# Nanobody mutations against a bacterial DinB-like protein

The starting design is a 114-residue nanobody that sits against the helices of a bacterial DinB-like domain-containing protein. All structures and binding effects here are computed estimates that would need checking at the bench.

Target: MTLEFFQVTCGIGAKEFPFMSEVSETVAVGLAAYYEFVAAQLHKWVDPLSNEQFWRKPYPYGNSVGHLVLHLTGNLNYYIGTRVAETGYIRDRDREFTDHQPPPKEEALRAFDRTIAMVVTTIRKQKTEDWGKAYTAEREPEAADCFQIFVRCAGHAYHHVGQIVYLSRELART

Starting nanobody: QVQLVETGGGLVQPGGSLRLSCTASGFDFSDYFMTWYRQAPGKQRELVAVIGASGLYTNYTDSVRGRFTISRDNTKNMVYLQMNSLKPEDTAVYYCNVDYEDSWGQGTQVTVSS

A model of the two together, with the target as the first chain:
């Protein structure tokens, strides 16, 4: 039993585990569904706003709903678009918060939706070997691999949806 | 070689209904958001509806919200647009589109007229 069993086990060299592919698919489906959920939550709170409300800054400090949408669009296009999907997107982060002639609300939301579509497709196309690939980007010292950046961007996006909820409630009051 | 074929357009009276279909091939359909766009004569192409890869996320332009419903069947590689309470301003060529990748079908004409 002993030594021969040990040698047979070592000689098999189990190269692929069926569970690795199933786990990868489960992770991809779950992460992609979360990004779709975040987008749905954003639209729930933003769609009722007029274009004027969308760009209004209801507090002396902080951002408008519209600038947060521009910020999320730029953030996802850079950290996932440029750095994972290699889309060639060039980010101008400063303009995400200081745009003096912002686009119409509908145009900003269409750009956001297209960005979410890119993110979801990028995640759903991840294969088992892709999740652990090394990752680097500007202003992101904490994400070591592609899986970590997908998680961090999802959290960042929903963080700003939380801010949008509060802003939208204030805009509805005034 | 992405292919999108729209069908189901036609002539309908105001208040009527139509169901558009789009058959997709040449790509992993279930990985992509799908959209319907429309273009009226002399106007730019405009977004009508978006559906997420799983079919659970949907969104609509304001002028069709509550009247149009986008859906998909990932087992058949199909996306649909159910159009109810049609108005003359809905008259356009309707296009199926693979979101972000911007692959387009040939379109189907919808005409809403008395």
């Amino acid at each position: 039993m002993t030594l021969e069993f040990f040698q047979v086990t070592c000689g098999i060299g189990a190269k692929e585990f069926p569970f690795m592919s199933e786990v990868s698919e489960t992770v991809a489906v779950g992460l992609a569904a979360y990004y779709e959920f975040v987008a749905a939550q954003l639209h729930k709170w933003v769609d009722p706003l007029s274009n004027e409300q969308f760009w209004r800054k209801p507090y002396p400090y902080g951002n408008s709903v519209g600038h947060l949408v521009l910020h999320l669009t730029g953030n996802l296009n850079y950290y996932i678009g440029t750095r994972v999907a290699e889309t060639g997107y060039i980010r101008d982060r400063d303009r995400e918060f200081t745009d003096h002639q912002p686009p119409p609300k509908e145009e900003a939301l269409r750009a956001f939706d297209r960005t979410i579509a890119m993110v979801v497709t990028t995640i759903r196309k991840q294969k088992t070997e892709d999740w652990g690939k090394a990752y680097t980007a500007e202003r992101e010292p904490e994400a070591a691999d592609c899986f970590q950046i997908f998680v961090r961007c999802a959290g960042h996006a929903y963080h700003h949806v939380g801010q949008i909820v509060y802003l939208s409630r204030e805009l509805a009051r005034t | 070689q992405v292919q999108l074929v729209e069908t189901g357009g036609g002539l309908v009276q105001p208040g009527g209904s139509l169901r558009l279909s789009c058959t997709a091939s040449g790509f992993d359909f279930s990985d992509y958001f799908m959209t319907w766009y429309r273009q009226a004569p002399g106007k730019q192409r405009e977004l009508v509806a978006v559906i997420g890869a799983s079919g659970l996320y949907t969104n609509y332009t304001d002028s069709v919200r509550g009247r149009f419903t986008i859906s998909r069947d990932n087992t058949k590689n199909m996306v649909y647009l159910q159009m109810n309470s049609l108005k003359p301003e809905d008259t356009a060529v309707y296009y199926c589109n693979v979101d972000y990748e911007d692959s387009w079908g040939q379109g189907t004409q919808v005409t809403v007229s008395s």

Numbering is sequential along each chain, with no antibody scheme. In CDR1, the binder's S30, D31 and Y32 meet the target's T121, R124 and K125, while F33 lies against target E36, I116, A117 and V120. CDR2 lays Y57 along target E36, A39, A40 and H43. In CDR3, D99, Y100 and D102 gather around target R114. All mutations are in the binder.

## The three CDR loops

Due to S54V, the predicted interaction is reinforced. The CDR2 serine only grazes target E36, whereas valine rests against A32, A33 and E36 and makes a backbone hydrogen bond to E36. Binder L56 and Y57 gain backbone bonds to E36 too, and L56 reaches A33. A small nonpolar group probably suits these alanines and helps seat the loop, outweighing lost CDR3 contacts such as the salt bridge from D99 to target R114. S54V becomes the working design.

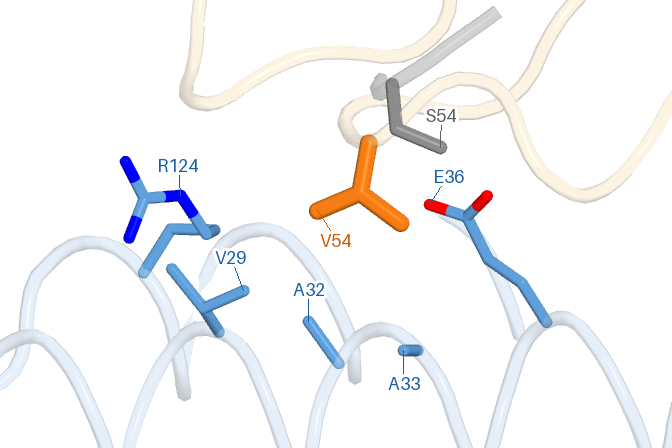
S54V near target A32, A33 and E36, with the old side chain gray, the new one orange and target residues blue. The close-ups each come from a single predicted structure, whose polar contacts are dashed; the text goes by what most predictions agree on, which may be fewer bonds.

The F33G mutant's computed affinity falls sharply. Phenylalanine covers the target's largely hydrophobic patch of I116, A117 and V120, along with E36, and glycine keeps no stable contact. Removing the ring likely leaves a gap that a new hydrogen bond from binder D99 to target T121 cannot make up for.

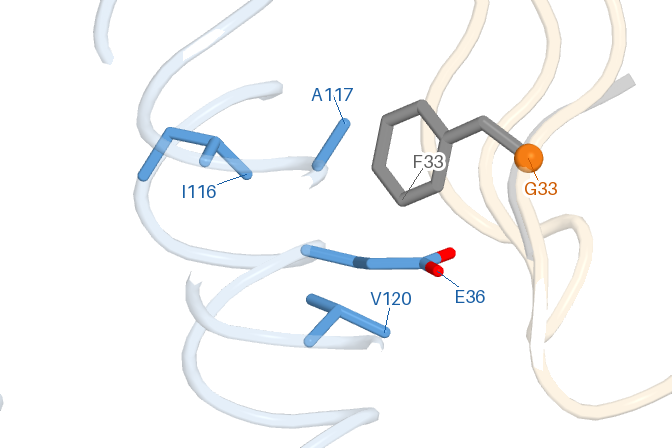
F33G with target E36, I116, A117 and V120.

G55F against the working design is a large predicted win for the working design. The CDR2 glycine just brushes target E36, and the phenylalanine mutant cannot be placed reliably. There are no new contacts to interpret, but the loop may need glycine's small size or backbone freedom.

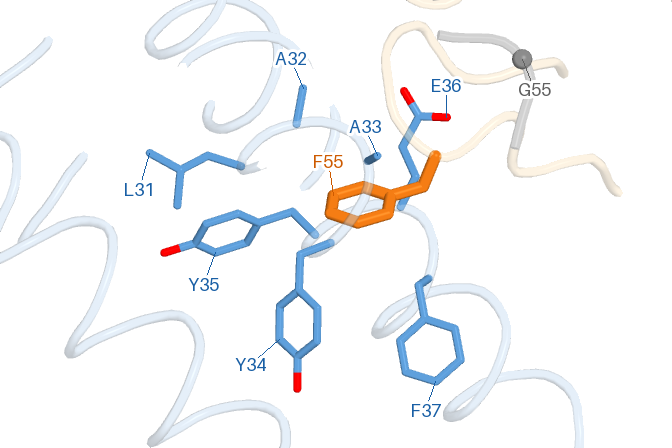
G55F overlaid on the earlier design's pose, with target residues L31 through F37.

Relative to the working design, Y100R seems to disfavor complex formation in the model. The CDR3 tyrosine leans on target R114 and A117, while arginine finds no lasting partner. Trading an aromatic surface for a positive charge beside R114 is a plausible cause.

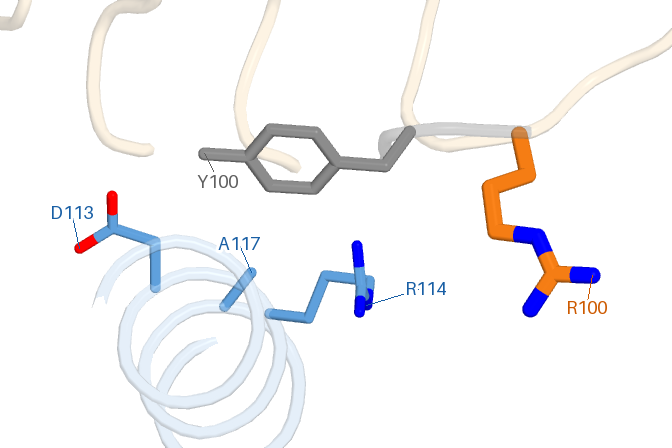
Y100R with target D113, R114 and A117.

On this prediction, D31E would make binding weaker. The CDR1 aspartate forms salt bridges with target R124 and K125. Glutamate keeps the charge and the backbone bond to T121 but bridges only to K125, so its extra length apparently spoils the pairing with R124. Binder Y32 also loses K125, and Y100 loses R114 and A117.

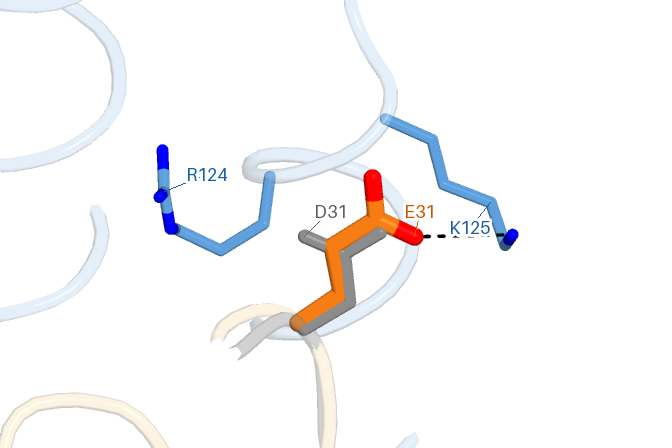
D31E with target R124 and K125.

## CDR2 and neighboring CDR1

Next is L56V, which is predicted to bind more strongly than the working design. Leucine touches target A33 and bonds to E36 through its backbone. Valine keeps both and adds close contact with E36 and F37, suggesting that a shorter branched side chain fits the helix more snugly. Binder D28 also gains a salt bridge to target K125. The working design is now S54V/L56V.

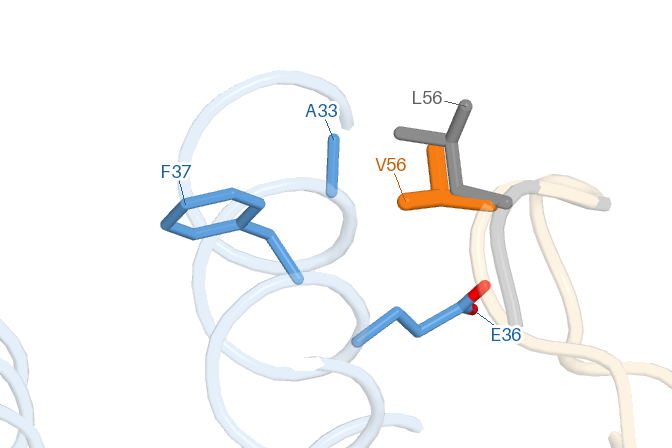
L56V with target A33, E36 and F37.

With G55D, the modelled interaction is undermined. In the current working design, G55 makes a backbone hydrogen bond to target E36, but aspartate hardly reaches that residue. Binder S30 loses its bond to target R124, and CDR3 gains, including D99's salt bridge to R114, do not compensate. As with phenylalanine, a side chain here may disturb the loop, and this one also puts a negative charge near E36.

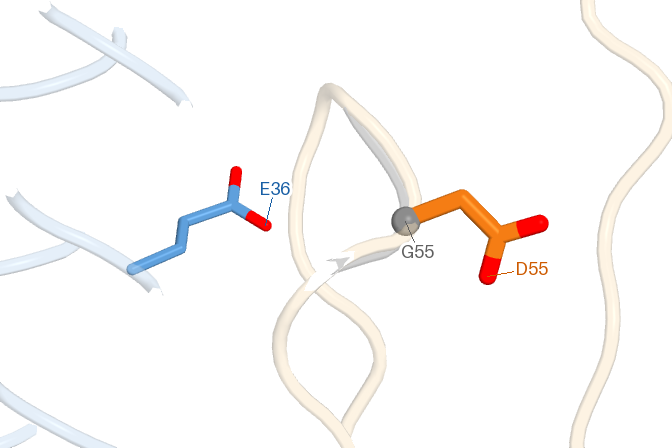
G55D with target E36.

The Y32D mutant's expected affinity decreases. Tyrosine lies against target T121 and K125, while aspartate offers only a hydrogen bond to T121. Binder D28 and S30 lose their links to K125 and R124, though N59 and Y100 pick up target D47 and D113. Even beside a lysine, the ring's surface appears more useful than another acid.

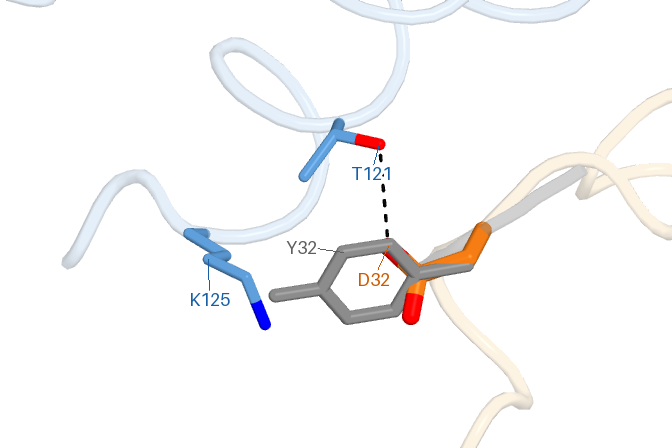
Y32D with target T121 and K125.

Between Y57W and the working design, predicted binding favors the working design. Tryptophan still covers target E36, A39, A40 and H43 and extends to D113. However, it loses tyrosine's hydrogen bond to H43 and the backbone bond to E36, and the salt bridge from binder D28 to K125 goes too. The larger ring probably cannot repay those polar contacts.

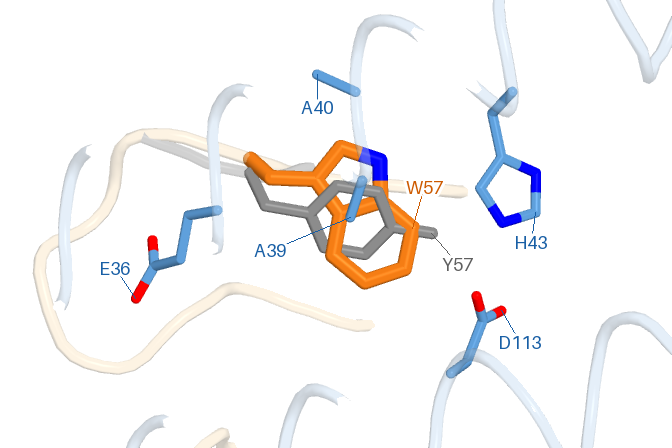
Y57W with target E36, A39, A40, H43 and D113.

## Around target E36 and R124

Compared with the working design, V54P seems to strongly disfavor the modelled complex. Valine contacts target A32, A33 and E36, while the proline mutant has no trustworthy pose. Proline restricts the backbone and lacks an amide hydrogen, so it may be unable to keep the bond to E36.

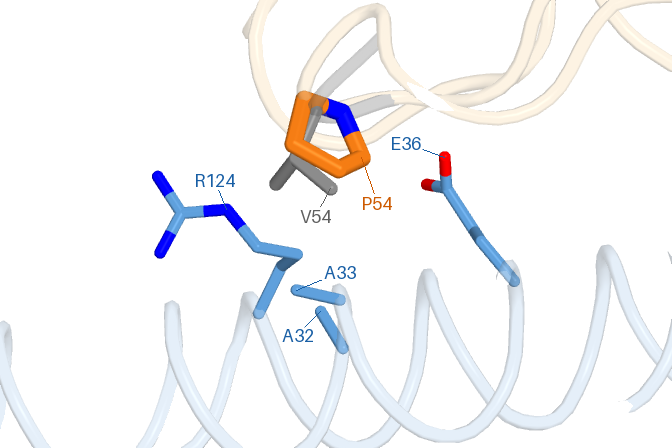
V54P overlaid on the earlier design's pose, with target A32, A33, E36 and R124.

G52Q would make binding much weaker, on this prediction. This CDR2 glycine has only slight contact with target E36, yet with glutamine the model finds no convincing placement. A residue that contributes little directly may still matter by leaving room.

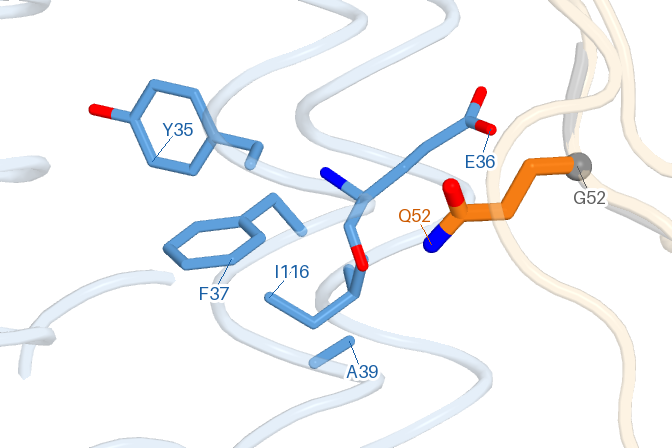
G52Q overlaid on the earlier design's pose, with target Y35, E36, F37, A39 and I116.

V54K is computed to bind far more weakly than the working design. No dependable pose emerges to replace valine's fit against target A32, A33 and E36. Lysine could in principle pair with E36, but it is probably too long and polar for this spot, and target R124 is nearby.

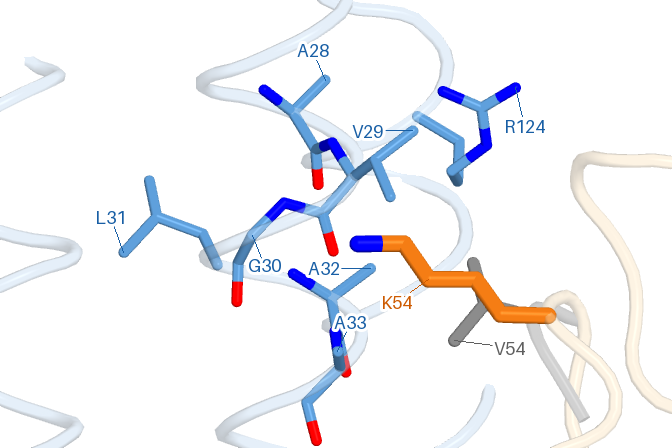
V54K overlaid on the earlier design's pose, with target A28 through A33 and R124.

Due to G52H, the predicted interaction is badly undermined. Glycine's light touch on target E36 gives way to an uncertain binding mode. As with glutamine, the ability to hydrogen bond seems no help where space may be short.

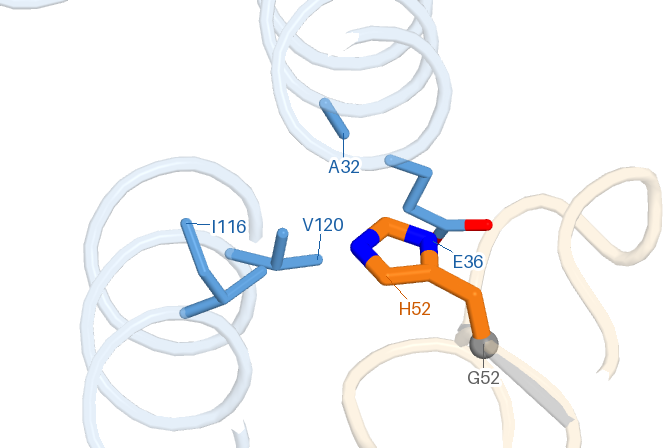
G52H overlaid on the earlier design's pose, with target A32, E36, I116 and V120.

The G52F mutant's modelled affinity drops steeply. Replacing the glycine next to target E36 again leaves no reliable pose. Polar and hydrophobic replacements fare alike, pointing to bulk or backbone geometry, although small side chains are untested.

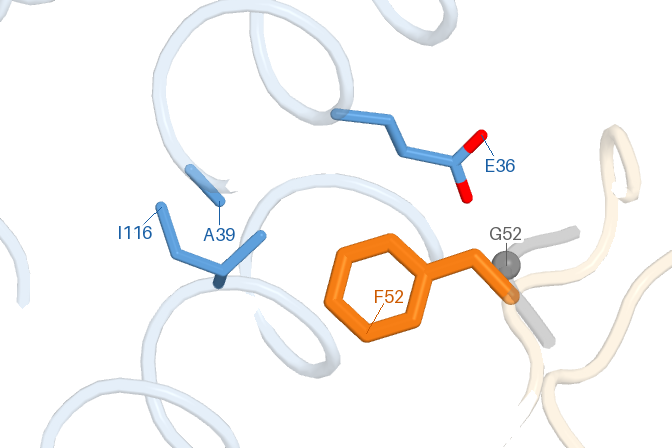
G52F with target E36, A39 and I116.

D31L versus the working design goes to the working design on predicted binding. Leucine keeps the backbone bond to target T121 and still touches R124 and K125, but cannot form aspartate's salt bridges. Binder D28, S30 and Y32 also lose contacts with those basic residues. Together with D31E, this suggests that both charge and length matter.

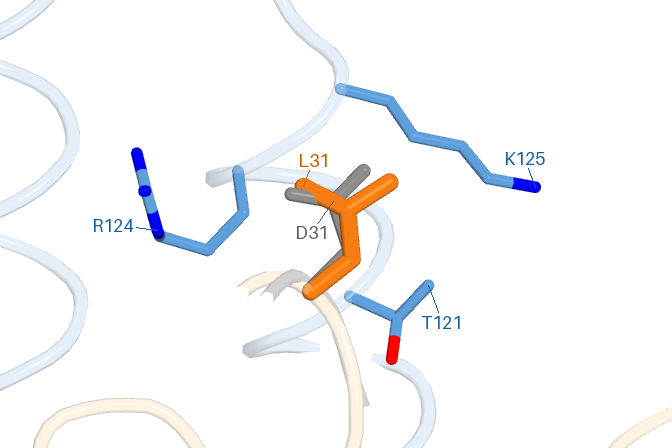
D31L with target T121, R124 and K125.

Relative to the working design, V54T looks much less favorable for complex formation in the model. Threonine is nearly valine's shape, yet it only skims target E36 and R124, losing the alanine contacts and the backbone bond. Binder D31 loses its salt bridge to K125, while Y100 gains target M118. Swapping a methyl for a hydroxyl is enough to do this, which argues that the site needs a nonpolar group.

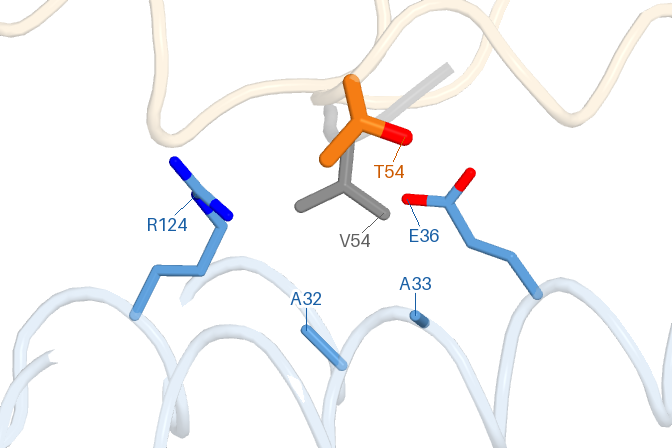
V54T with target A32, A33, E36 and R124.

By the same calculation, V54Y would make binding far weaker. Valine's contacts with target A32, A33 and E36 have no counterpart, since the mutant lacks a credible pose. Tyrosine is presumably too bulky for a site that suits a compact side chain.

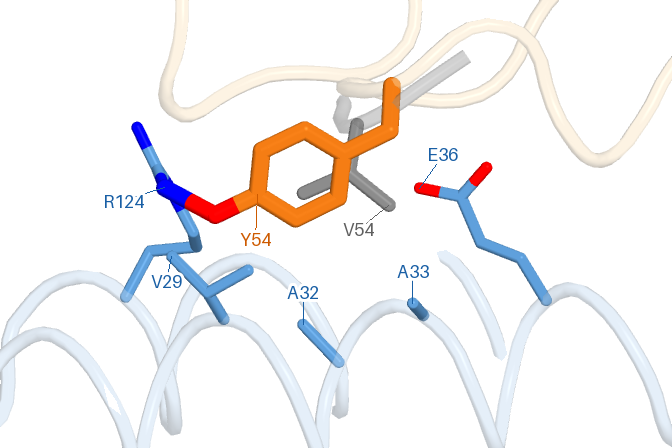
V54Y overlaid on the earlier design's pose, with target V29, A32, A33, E36 and R124.

## The whole interface

The best design is S54V/L56V, predicted to bind far better than the start, with a confidently modelled interface.

Final nanobody: QVQLVETGGGLVQPGGSLRLSCTASGFDFSDYFMTWYRQAPGKQRELVAVIGAVGVYTNYTDSVRGRFTISRDNTKNMVYLQMNSLKPEDTAVYYCNVDYEDSWGQGTQVTVSS

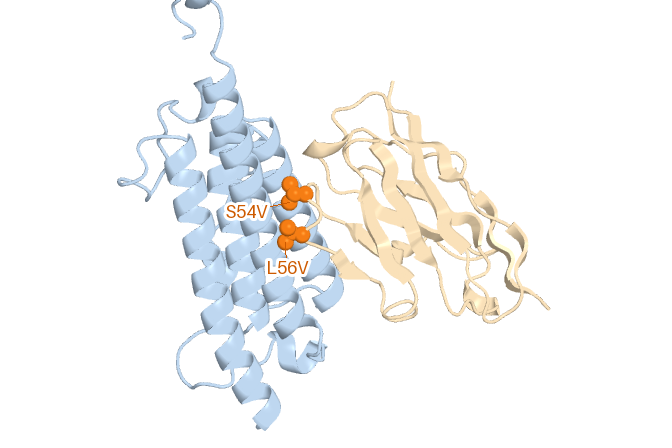
The final complex, with the target pale blue, the binder pale orange and the changed side chains as orange spheres.

The predictions favor a CDR2 loop that fits closely around target E36, with backbone hydrogen bonds from binder residues 53 through 57. They favor compact, nonpolar valines at 54 and 56 against the target's A32, A33 and F37 surface, and glycines at 52 and 55.

Around that loop, the model prefers F33 over target I116, A117 and V120, and Y57 for its packing and hydrogen bond with H43. Target R124 and K125 suit the short acid D31, supported by D28, S30 and the ring of Y32. Tyrosine also beats arginine at binder position 100, although CDR3 makes no steady contact in the final model.

The predictions argue against bulk or acid in place of the CDR2 glycines, polar or large residues or proline at 54, tryptophan at 57, a longer or uncharged side chain at 31, and removing the CDR1 aromatic rings.